Q: The target is 6-carboxy-5,6,7,8-tetrahydropterin synthase from Bacteroidota, possibly as a single domain, and the binder is a nanobody. What are the two chains, and where do they meet?
Target sequence: MLISKTFKWDAAHRLPKHQAKCRHLHGHTYTMTVEFEGNINDEGMVIDFGEIRKILTPYIDQLDHTTIICKDDTELLEIFQQKAWRHFLLPYDSTAENLCRYFSTLLIQNHQHFLRENGITAIGIKIYETETSCAYLHTQVEV
Starting binder sequence: EVQLVESGGGVVQPGGSLRLSCVASRISFSISQIAWYRQTPGNQRDWLATIDLIPFTQYADSVKGRFTVSRDNAKNTVYLQMNSLRPEDTALYYCRDPVRDYWGQGTLVTVSS

Predicted structure:
């Protein structure tokens, strides 16, 4: 059985290696759908949706209304760090694909007990930067 | 109230080492980035290092190879290990949550003969 919950946040970013408009600082309303694959429990659920919200909301709140900056974008990073402006540092460019990778890593590394306790066998991360453009990452949960 | 408290500052000779600690209270900090800054009189705070929960750390060029940031989740503490200290490392050292914009009070490091 597969269940999902959707989250949104607003953030600015740029892709400095991009040839077109994305190389300039700009914003998105991101839509992320997190999927959990597992067996239905004795209460008729895979996981309580309230528990999913409790786990993911702290991560969403850290990205909401921030500027996401790649570690290798040294020009932009220097400005934000010296001015002490609110930002979120990523180890790689903030593409939709890499944000999927970041959230999948957080769930697997930081919430493995929760995944195993609820019999979760796989997770999915889907991120939309626009209504028509998304990236999707499916990850098996090691038992 | 969220509090960040730095400790471990002191006086050390050039070439020496110090380990700074940053303890967070009233928030279970398990998922956020923590940064270290320093400030000399009359200057803006300079960023030194950032640590995340996934295996990711970043350093300013001025301290790369000499300073190491680490985390102990059981103690809700972030450390800054400072090696090969130089007189120009003399400053007030701060830890910061850059997302929530919380700062500690700072701990003084003096590197002098």
């Amino acid at each position: 059985m597969l269940i999902s919950k959707t989250f949104k946040w607003d953030a600015a970013h740029r892709l400095p290696k991009h040839q077109a408009k994305c190389r300039h600082l700009h914003g998105h309303t991101y839509t992320m759908t997190v999927e959990f694959e597992g067996n239905i429990n004795d209460e008729g659920m895979v996981i309580d949706f309230g528990e999913i919200r409790k786990i993911l909301t702290p991560y969403i709140d850290q990205l909401d209304h921030t500027t996401i900056i790649c570690k290798d974008d040294t020009e932009l990073l220097e400005i934000f760090q010296q001015k002490a402006w609110r930002h979120f540092l990523l180890p790689y460019d903030s593409t939709a694909e890499n944000l999927c990778r970041y959230f999948s890593t957080l769930l697997i590394q930081n919430h493995q007990h929760f995944l195993r306790e609820n019999g979760i066998t796989a997770i999915g991360i889907k991120i939309y930067e626009t209504e028509t453009s998304c990236a999707y990452l499916h990850t098996q949960v090691e038992v | 109230e969220v509090q960040l408290v730095e400790s471990g500052g002191g006086v050390v000779q050039p070439g020496g080492s110090l380990r700074l600690s940053c303890v967070a209270s009233r928030i279970s900090f398990s998922i956020s980035q923590i940064a270290w800054y320093r400030q000399t009189p009359g200057n803006q705070r300079d960023w030194l290092a950032t640590i995340d929960l996934i295996p990711f750390t970043q350093y300013a060029d001025s301290v790369k190879g000499r300073f190491t940031v680490s985390r102990d989740n059981a103690k809700n503490t972030v450390y800054l290990q400072m090696n090969s200290l130089r007189p120009e490392d003399t400053a007030l050292y701060y830890c910061r949550d850059p997302v929530r914009d919380y700062w500690g009070q700072g701990t003084l490091v003096t590197v002098s003969s």

A: The site combines two target helix stretches, Pro58 to Gln62 and Tyr102 to Asn110, with the strand His87 to Leu90 and nearby loops holding Lys71, Ala84 to Arg86, Pro91 and Tyr92. It is largely greasy and aromatic, with polar groups around it. Residues are numbered sequentially along each chain. The binder's CDR1 faces Pro58 and Tyr59, CDR2 spans Lys71, the strand and the second helix, and CDR3 sits by Ala84, Arg86 and Gln62. Nothing here was measured in a laboratory; structures and binding effects alike are computed.

Q: Binder Gln58, in CDR2, lies against the target's Lys71 and Leu89. Would Gln58→Glu tighten or loosen the grip on the target?

A: Tighten it, the predictions say, and the candidate becomes the baseline. Glu58 keeps both neighbors, Lys71 and Leu89. The likely gain is charge: a negative side chain now sits beside a positive lysine.

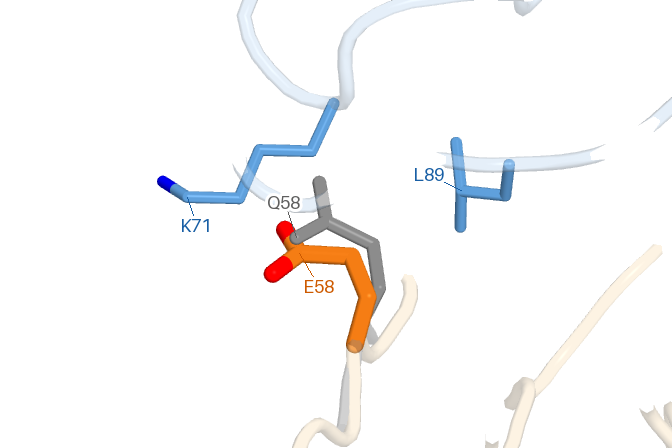
Binder Gln58→Glu beside target Lys71 and Leu89, with the old side chain gray, the new one orange and the target's residues blue. In every panel, a dashed line is a polar contact in that particular model; the text counts only contacts that most of the models share.

Q: Next come three CDR1 substitutions together, Ser30Ile/Ile31Ala/Ser32Thr, written in full as Ser30→Ile/Ile31→Ala/Ser32→Thr. Ser30 grazes target Tyr59, Ile31 rests on Pro58 and Tyr59 and its backbone hydrogen-bonds to Gln62, and Ser32 just reaches Gln62. In which direction does the set push binding?

A: Nowhere, by prediction; it stays about level, and the baseline is kept. Ile30 finds no steady partner, and Ala31 only brushes Gln62. Thr32, however, hydrogen-bonds to Gln62 through both backbone and side chain and meets Phe88, while binder Leu53 reaches Asn110. Gains and losses may cancel, though the three effects can't be separated.

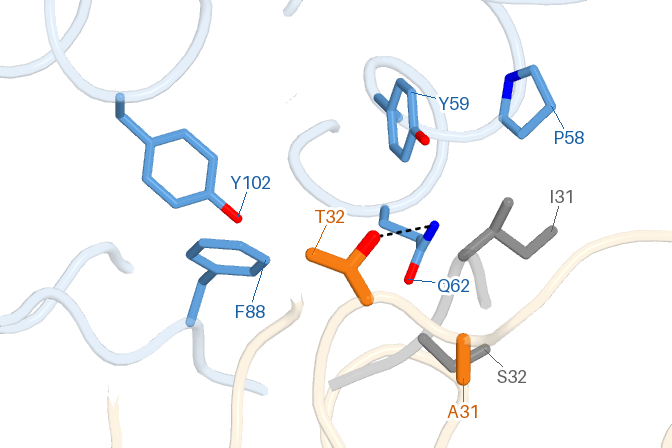
Binder Ile31→Ala and Ser32→Thr near target Pro58, Tyr59, Gln62, Phe88 and Tyr102.

Q: Ile31→Ala returns, now with Leu53→Pro in CDR2. Leu53 touches target Tyr59 and Leu106, and its backbone hydrogen-bonds to Asn110. True or false: Ile31→Ala/Leu53→Pro makes the binder a weaker binder of the target?

A: False; it is predicted to become a stronger binder, and this candidate is the new baseline. Ala31 still rests on Pro58 and Tyr59. Pro53 keeps Tyr59 and the backbone bond to Asn110 but gives up Leu106. Binder Glu58 gains a salt bridge with Lys71, while Pro55 loses Gln109 and Phe56 loses Lys71. Proline's rigidity may help hold the loop, but the pair was tried together, so neither substitution earns the credit alone.

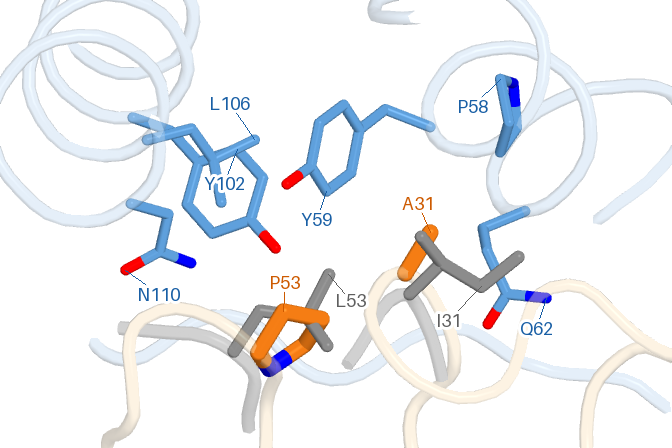
Binder Leu53→Pro and Ile31→Ala near target Pro58, Tyr59, Gln62, Tyr102, Leu106 and Asn110.

Q: Can you advise whether Gln33→Tyr/Ile54→Ser/Val99→Lys weakens or strengthens the binder's grip? Gln33 (CDR1) lies on target Phe88 and Leu89, with hydrogen bonds from its backbone to Gln62 and from its side chain to Leu89's backbone. Ile54 (CDR2) fills in against Tyr102, Thr105 and Leu106. Val99 (CDR3) meets Gln62 and Phe88, and its backbone bonds to Arg86.

A: It weakens it, by a large predicted margin, so the baseline stands. The model can't place this candidate reliably on the target, so there are no new contacts to read. Two of the swaps put a polar or charged side chain where a greasy one sat, which probably hurts, but the blame can't be divided among the three.

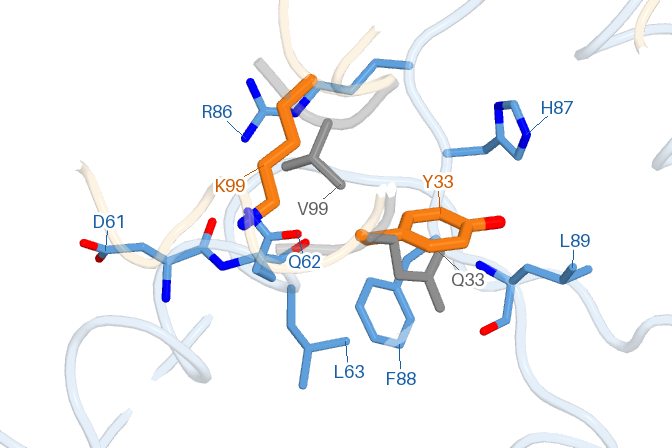
Binder Val99→Lys and Gln33→Tyr laid onto the earlier design's pose, near target Asp61, Gln62, Leu63, Arg86, His87, Phe88 and Leu89.

Q: Ser30→Ile is now tried by itself in CDR1, where Ser30 has no steady target contact. Would it tighten or loosen the grip on the target?

A: Loosen it, according to the predictions, and the baseline stays. Ile30 makes only light contact with Tyr59, Asn110 and His111, and binder Gln33 loses its backbone hydrogen bond to Gln62. A greasy side chain that finds little to bury against probably doesn't repay that loss.

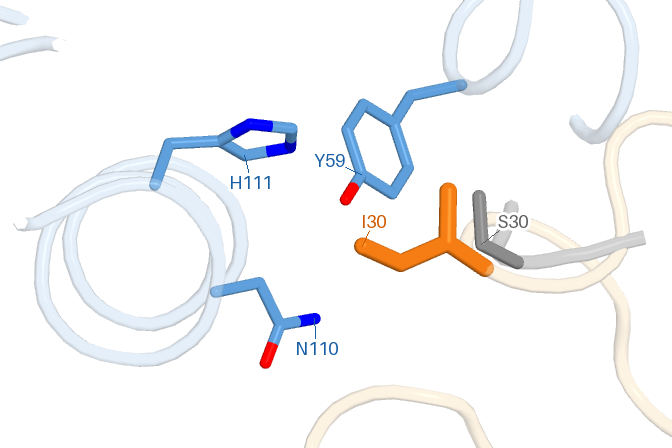
Binder Ser30→Ile near target Tyr59, Asn110 and His111.

Q: The same Ser30→Ile is paired with Asp52→Asn in CDR2. Asp52 hydrogen-bonds to target Tyr102 and rests on it. In which direction does the pair push binding?

A: Upward, as predicted, and the pair enters the baseline. Asn52 leaves Tyr102, and its side chain hydrogen-bonds to Leu89's backbone instead. Ile30 now settles on Asn110, Gln33 gains a bond to His87's backbone, Pro53 meets Phe88 and Ile54 meets Pro91, though Glu58 loses Lys71. Since Ser30→Ile alone looked worse, Asn52 seems to make the difference in this setting, perhaps because a neutral amide suits this spot better than a charge.

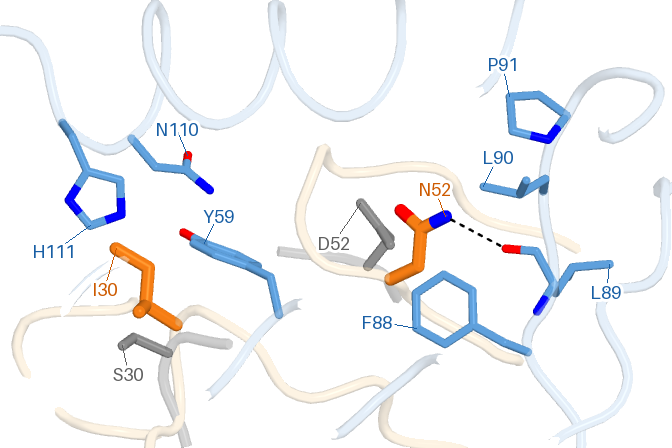
Binder Asp52→Asn and Ser30→Ile near target Tyr59, Phe88, Leu89, Leu90, Pro91, Asn110 and His111.

Q: Ser28 (CDR1) sits against target Pro58, and Arg100 (CDR3) lightly meets Gln62 and Arg86. True or false: Ser28→Thr/Arg100→Lys makes the binder a weaker binder of the target?

A: False; its predicted binding hardly shifts, and the baseline is unchanged. Thr28 still rests on Pro58, and Lys100 keeps a faint touch on Gln62 but not Arg86. Both swaps preserve the general character of the side chain, which fits a flat result.

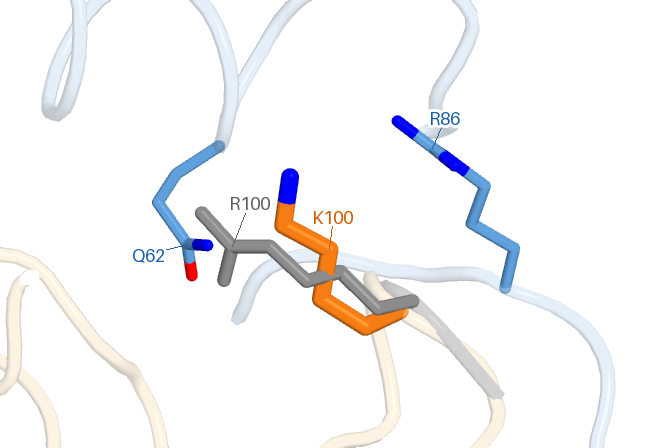
Binder Arg100→Lys near target Gln62 and Arg86.

Q: Can you advise whether Ile30→Leu/Glu58→Met weakens or strengthens the grip? In the baseline, Ile30 lies on target Asn110 and Glu58 on Leu89.

A: Neither; the predicted grip is essentially the same, and the baseline remains. Leu30 stays on Asn110, and Met58 spreads over Lys71, Leu77 and Leu89, while binder Pro53 loses its backbone bond to Asn110. The added greasy contact may be offset by that lost bond.

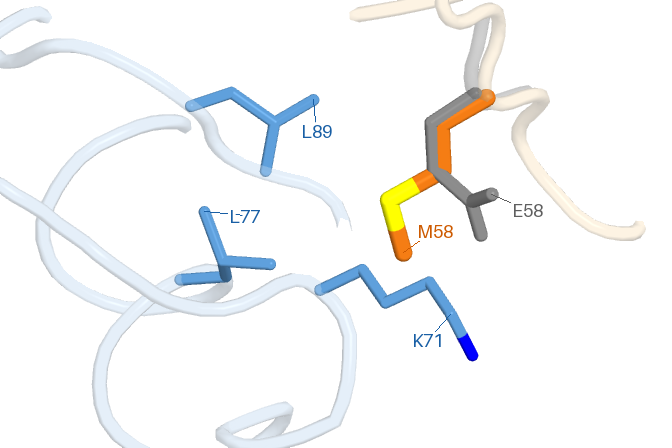
Binder Glu58→Met near target Lys71, Leu77 and Leu89.

Q: Position 58 changes again, with Glu58 still on target Leu89 and Arg100 still skimming Gln62 and Arg86. Would Glu58→Lys/Arg100→Lys tighten or loosen the grip on the target?

A: Neither, likely; the prediction is about level and the baseline holds. Lys58 contacts Leu77 and Leu89, Lys100 lightly meets Asp61 and Gln62, and binder Gln44 gains a hydrogen bond to Gln82. With Glu58 no longer touching Lys71 in the baseline, reversing its charge may cost little.

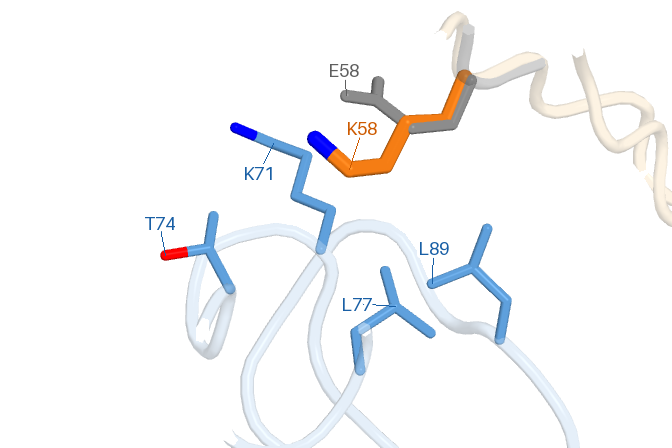
Binder Glu58→Lys near target Lys71, Thr74, Leu77 and Leu89.

Q: Pro53, in CDR2, rests on target Phe88, and its backbone hydrogen-bonds to Asn110. In which direction does Pro53→Ile push binding?

A: Downward, and far, in the predictions; the baseline keeps its proline. Ile53 turns to Tyr59 and Leu106, losing Phe88 and the Asn110 bond. Binder Gln33 also loses its bonds to Gln62 and His87's backbone, outweighing new contacts from Gln44 to Gln82 and Glu58 to Lys71. The bulkier side chain probably disturbs the neighboring loop.

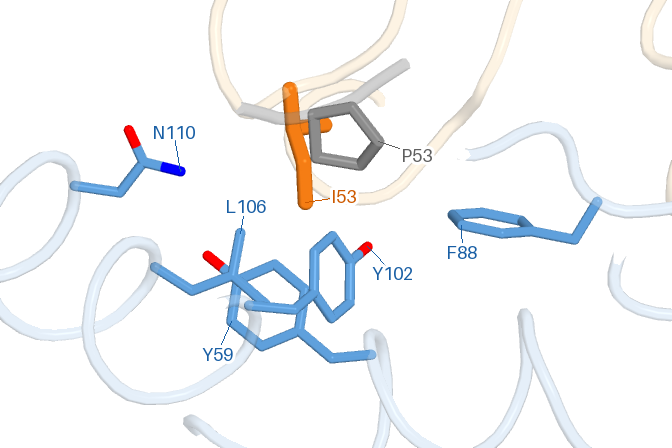
Binder Pro53→Ile near target Tyr59, Phe88, Tyr102, Leu106 and Asn110.

Q: In CDR1, Ile30 lies on target Asn110, and Ala31 on Pro58 and Tyr59. True or false: Ile30→Val/Ala31→Glu makes the binder a weaker binder of the target?

A: True; it is predicted to become weaker, and the baseline stays. Val30 keeps Asn110, and Glu31 even adds Gln62 to Pro58 and Tyr59, but binder Gln33 loses its backbone bond to Gln62. A charged group against a proline and a tyrosine ring is a plausible cost, though the two swaps weren't separated.

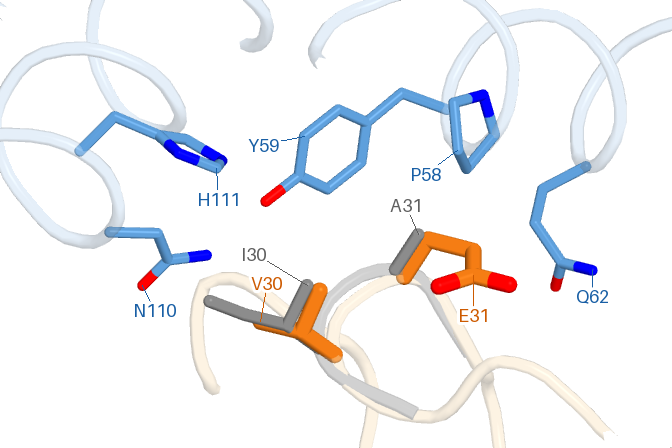
Binder Ala31→Glu and Ile30→Val near target Pro58, Tyr59, Gln62, Asn110 and His111.

Q: Can you advise whether Pro53→Val weakens or strengthens the grip? Pro53 still touches target Phe88 and bonds through its backbone to Asn110.

A: It weakens it, by prediction, so Pro53 remains in the baseline. Val53 meets Tyr102 and Leu106 instead, the Asn110 bond goes, and binder Gln33 loses His87's backbone. As with isoleucine, greasy contact at 53 doesn't seem to replace what proline holds in place.

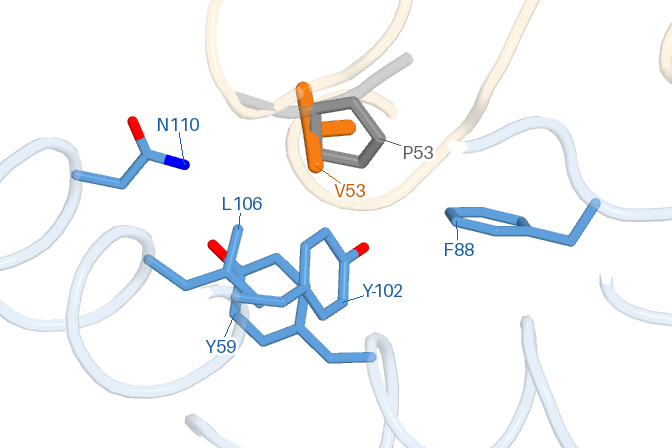
Binder Pro53→Val near target Tyr59, Phe88, Tyr102, Leu106 and Asn110.

Q: Phe56, in CDR2, lies across target Lys71, Leu89, Leu90 and Pro91. Would Phe56→Met tighten or loosen the grip on the target?

A: Loosen it, the predictions indicate, and the baseline is kept. Met56 touches the same four residues, so the contacts alone don't explain the drop. Losing the flat aromatic ring is a possible reason.

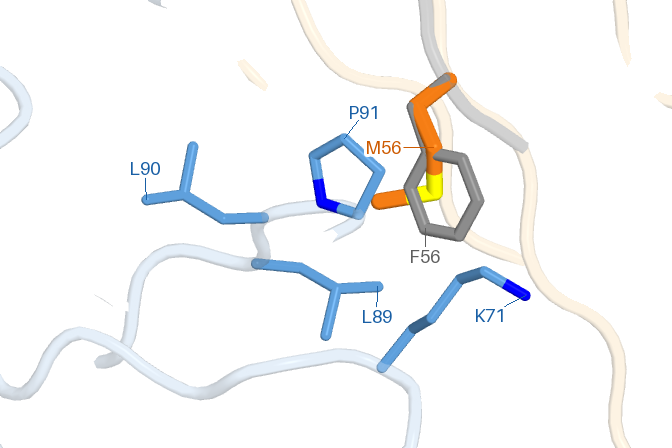
Binder Phe56→Met near target Lys71, Leu89, Leu90 and Pro91.

Q: Three substitutions arrive together: Ser28→Thr/Ser32→Thr/Ile54→Met. Ser28 rests on target Pro58 and Ser32 grazes Gln62. Ile54 touches Pro91, Tyr102, Thr105 and Leu106, with a backbone bond to Gln109. In which direction does the set push binding?

A: Upward, in the predictions, and all three join the baseline. Thr28 and Thr32 keep their old neighbors. Met54 holds Pro91 and Tyr102 and adds Tyr92, but gives up Thr105, Leu106 and the Gln109 bond. The contacts don't clearly account for the gain, and no single substitution can claim it.

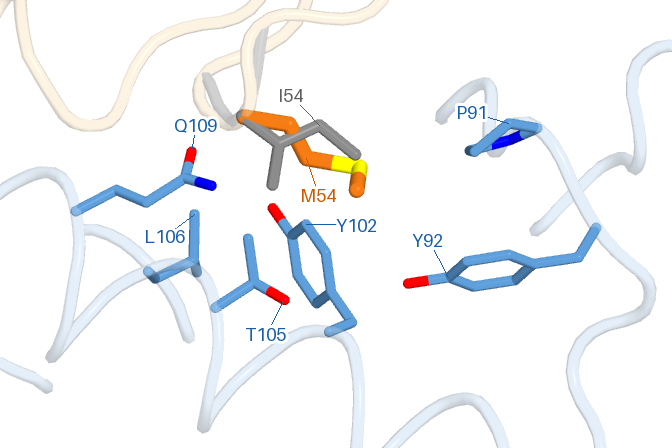
Binder Ile54→Met near target Pro91, Tyr92, Tyr102, Thr105, Leu106 and Gln109.

Q: Pro98, in CDR3, only skims target Trp85, Arg86 and His87. True or false: Pro98→Trp makes the binder a weaker binder of the target?

A: True; the prediction is weaker binding, and the baseline is unchanged. Trp98 gains broad contact with Ala84, Trp85, Arg86 and His87. Its neighbors pay, however: binder Arg96 no longer rests on Ala84, and Val99 loses Phe88 and its backbone bond to Arg86. The ring's bulk probably crowds them out.

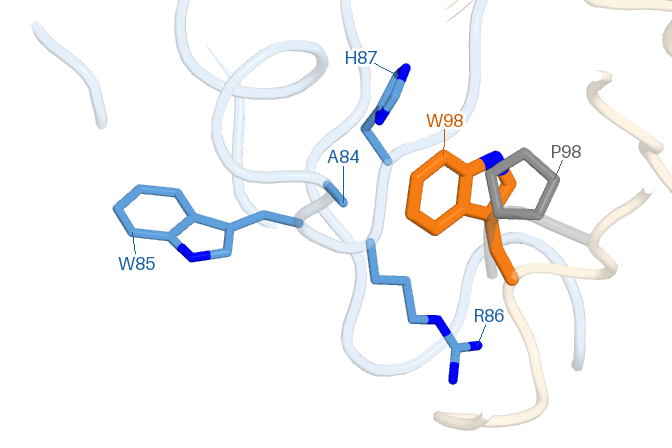
Binder Pro98→Trp near target Ala84, Trp85, Arg86 and His87.

Q: Can you advise whether Ile30→Val/Pro53→Tyr weakens or strengthens the grip? Ile30 lies on target Asn110, and Pro53 on Tyr59 and Phe88, with its backbone bond to Asn110.

A: It weakens it, with a large predicted loss, and the baseline stands. Val30 just reaches Tyr59, and Tyr53 moves to Leu106 and Asn110. Binder Gln33 gains Leu89 but loses His87's backbone, Asn52 loses Leu89's backbone, and Met54 trades Pro91 for Thr105. A large side chain at 53 again appears disruptive, though Val30 may contribute.

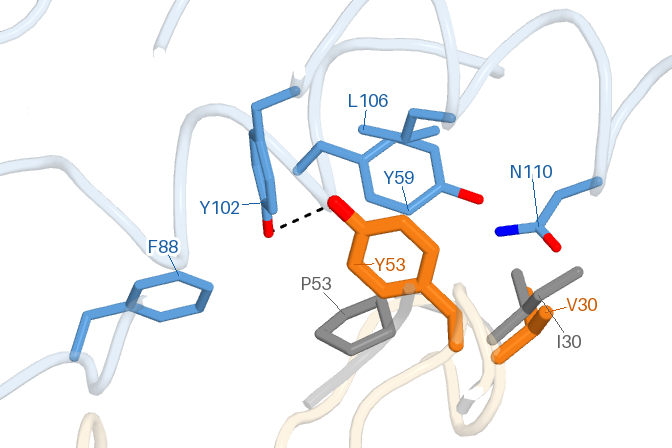
Binder Pro53→Tyr and Ile30→Val near target Tyr59, Phe88, Tyr102, Leu106 and Asn110.

Q: Which candidate ends up best overall, and what does it carry?

A: The one that brought in Thr28, Thr32 and Met54. Alongside them it has Ile30, Ala31, Asn52, Pro53 and Glu58, and it is predicted to bind far better than the start. Whether it truly binds is unknown.
Final binder sequence: EVQLVESGGGVVQPGGSLRLSCVASRITFIATQIAWYRQTPGNQRDWLATINPMPFTEYADSVKGRFTVSRDNAKNTVYLQMNSLRPEDTALYYCRDPVRDYWGQGTLVTVSS

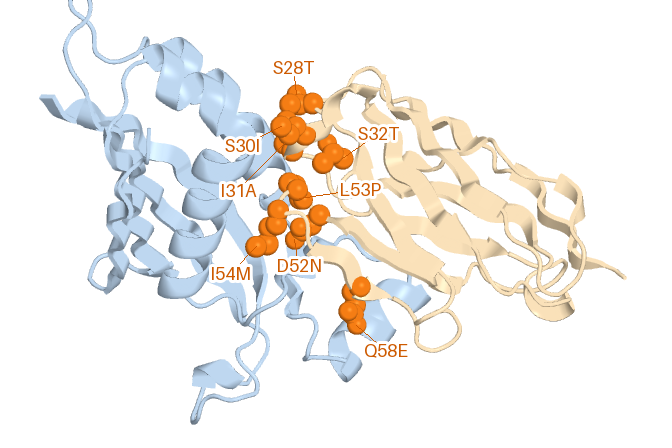
The whole final complex, with the target pale blue, the binder pale orange and the side chains that differ from the start shown as orange spheres.

Q: What, then, does this target want from a binder?

A: The predictions favor a compact, mostly neutral surface that keeps its hydrogen bonds to the target's strand and helices. At 53, proline is the clearest preference: isoleucine and valine each looked worse alone, and tyrosine did with Val30. Position 52 favors a neutral amide that can reach Leu89's backbone, at least alongside Ile30. Position 56 favors an aromatic ring over Lys71, Leu89, Leu90 and Pro91.

Gln33 is worth protecting, since its bonds to Gln62 or to the strand's backbone vanish in several weaker candidates. Position 31 accepts a small alanine by Pro58 and Tyr59, while glutamate looked worse in a pair. A greasy residue at 30 seems to depend on its surroundings. At 54, methionine came in with a gain and serine with a large loss, each in company, so a greasy side chain is only a tentative preference. Position 58 is tolerant: glutamate helped early, but methionine and lysine later came out level in pairs.

In CDR3, Arg96 and Val99 hold Ala84, Arg86, Gln62 and Phe88, so bulk beside them, like Trp98, is best avoided. The wider caution is that new contacts don't guarantee a better prediction when neighboring ones are lost.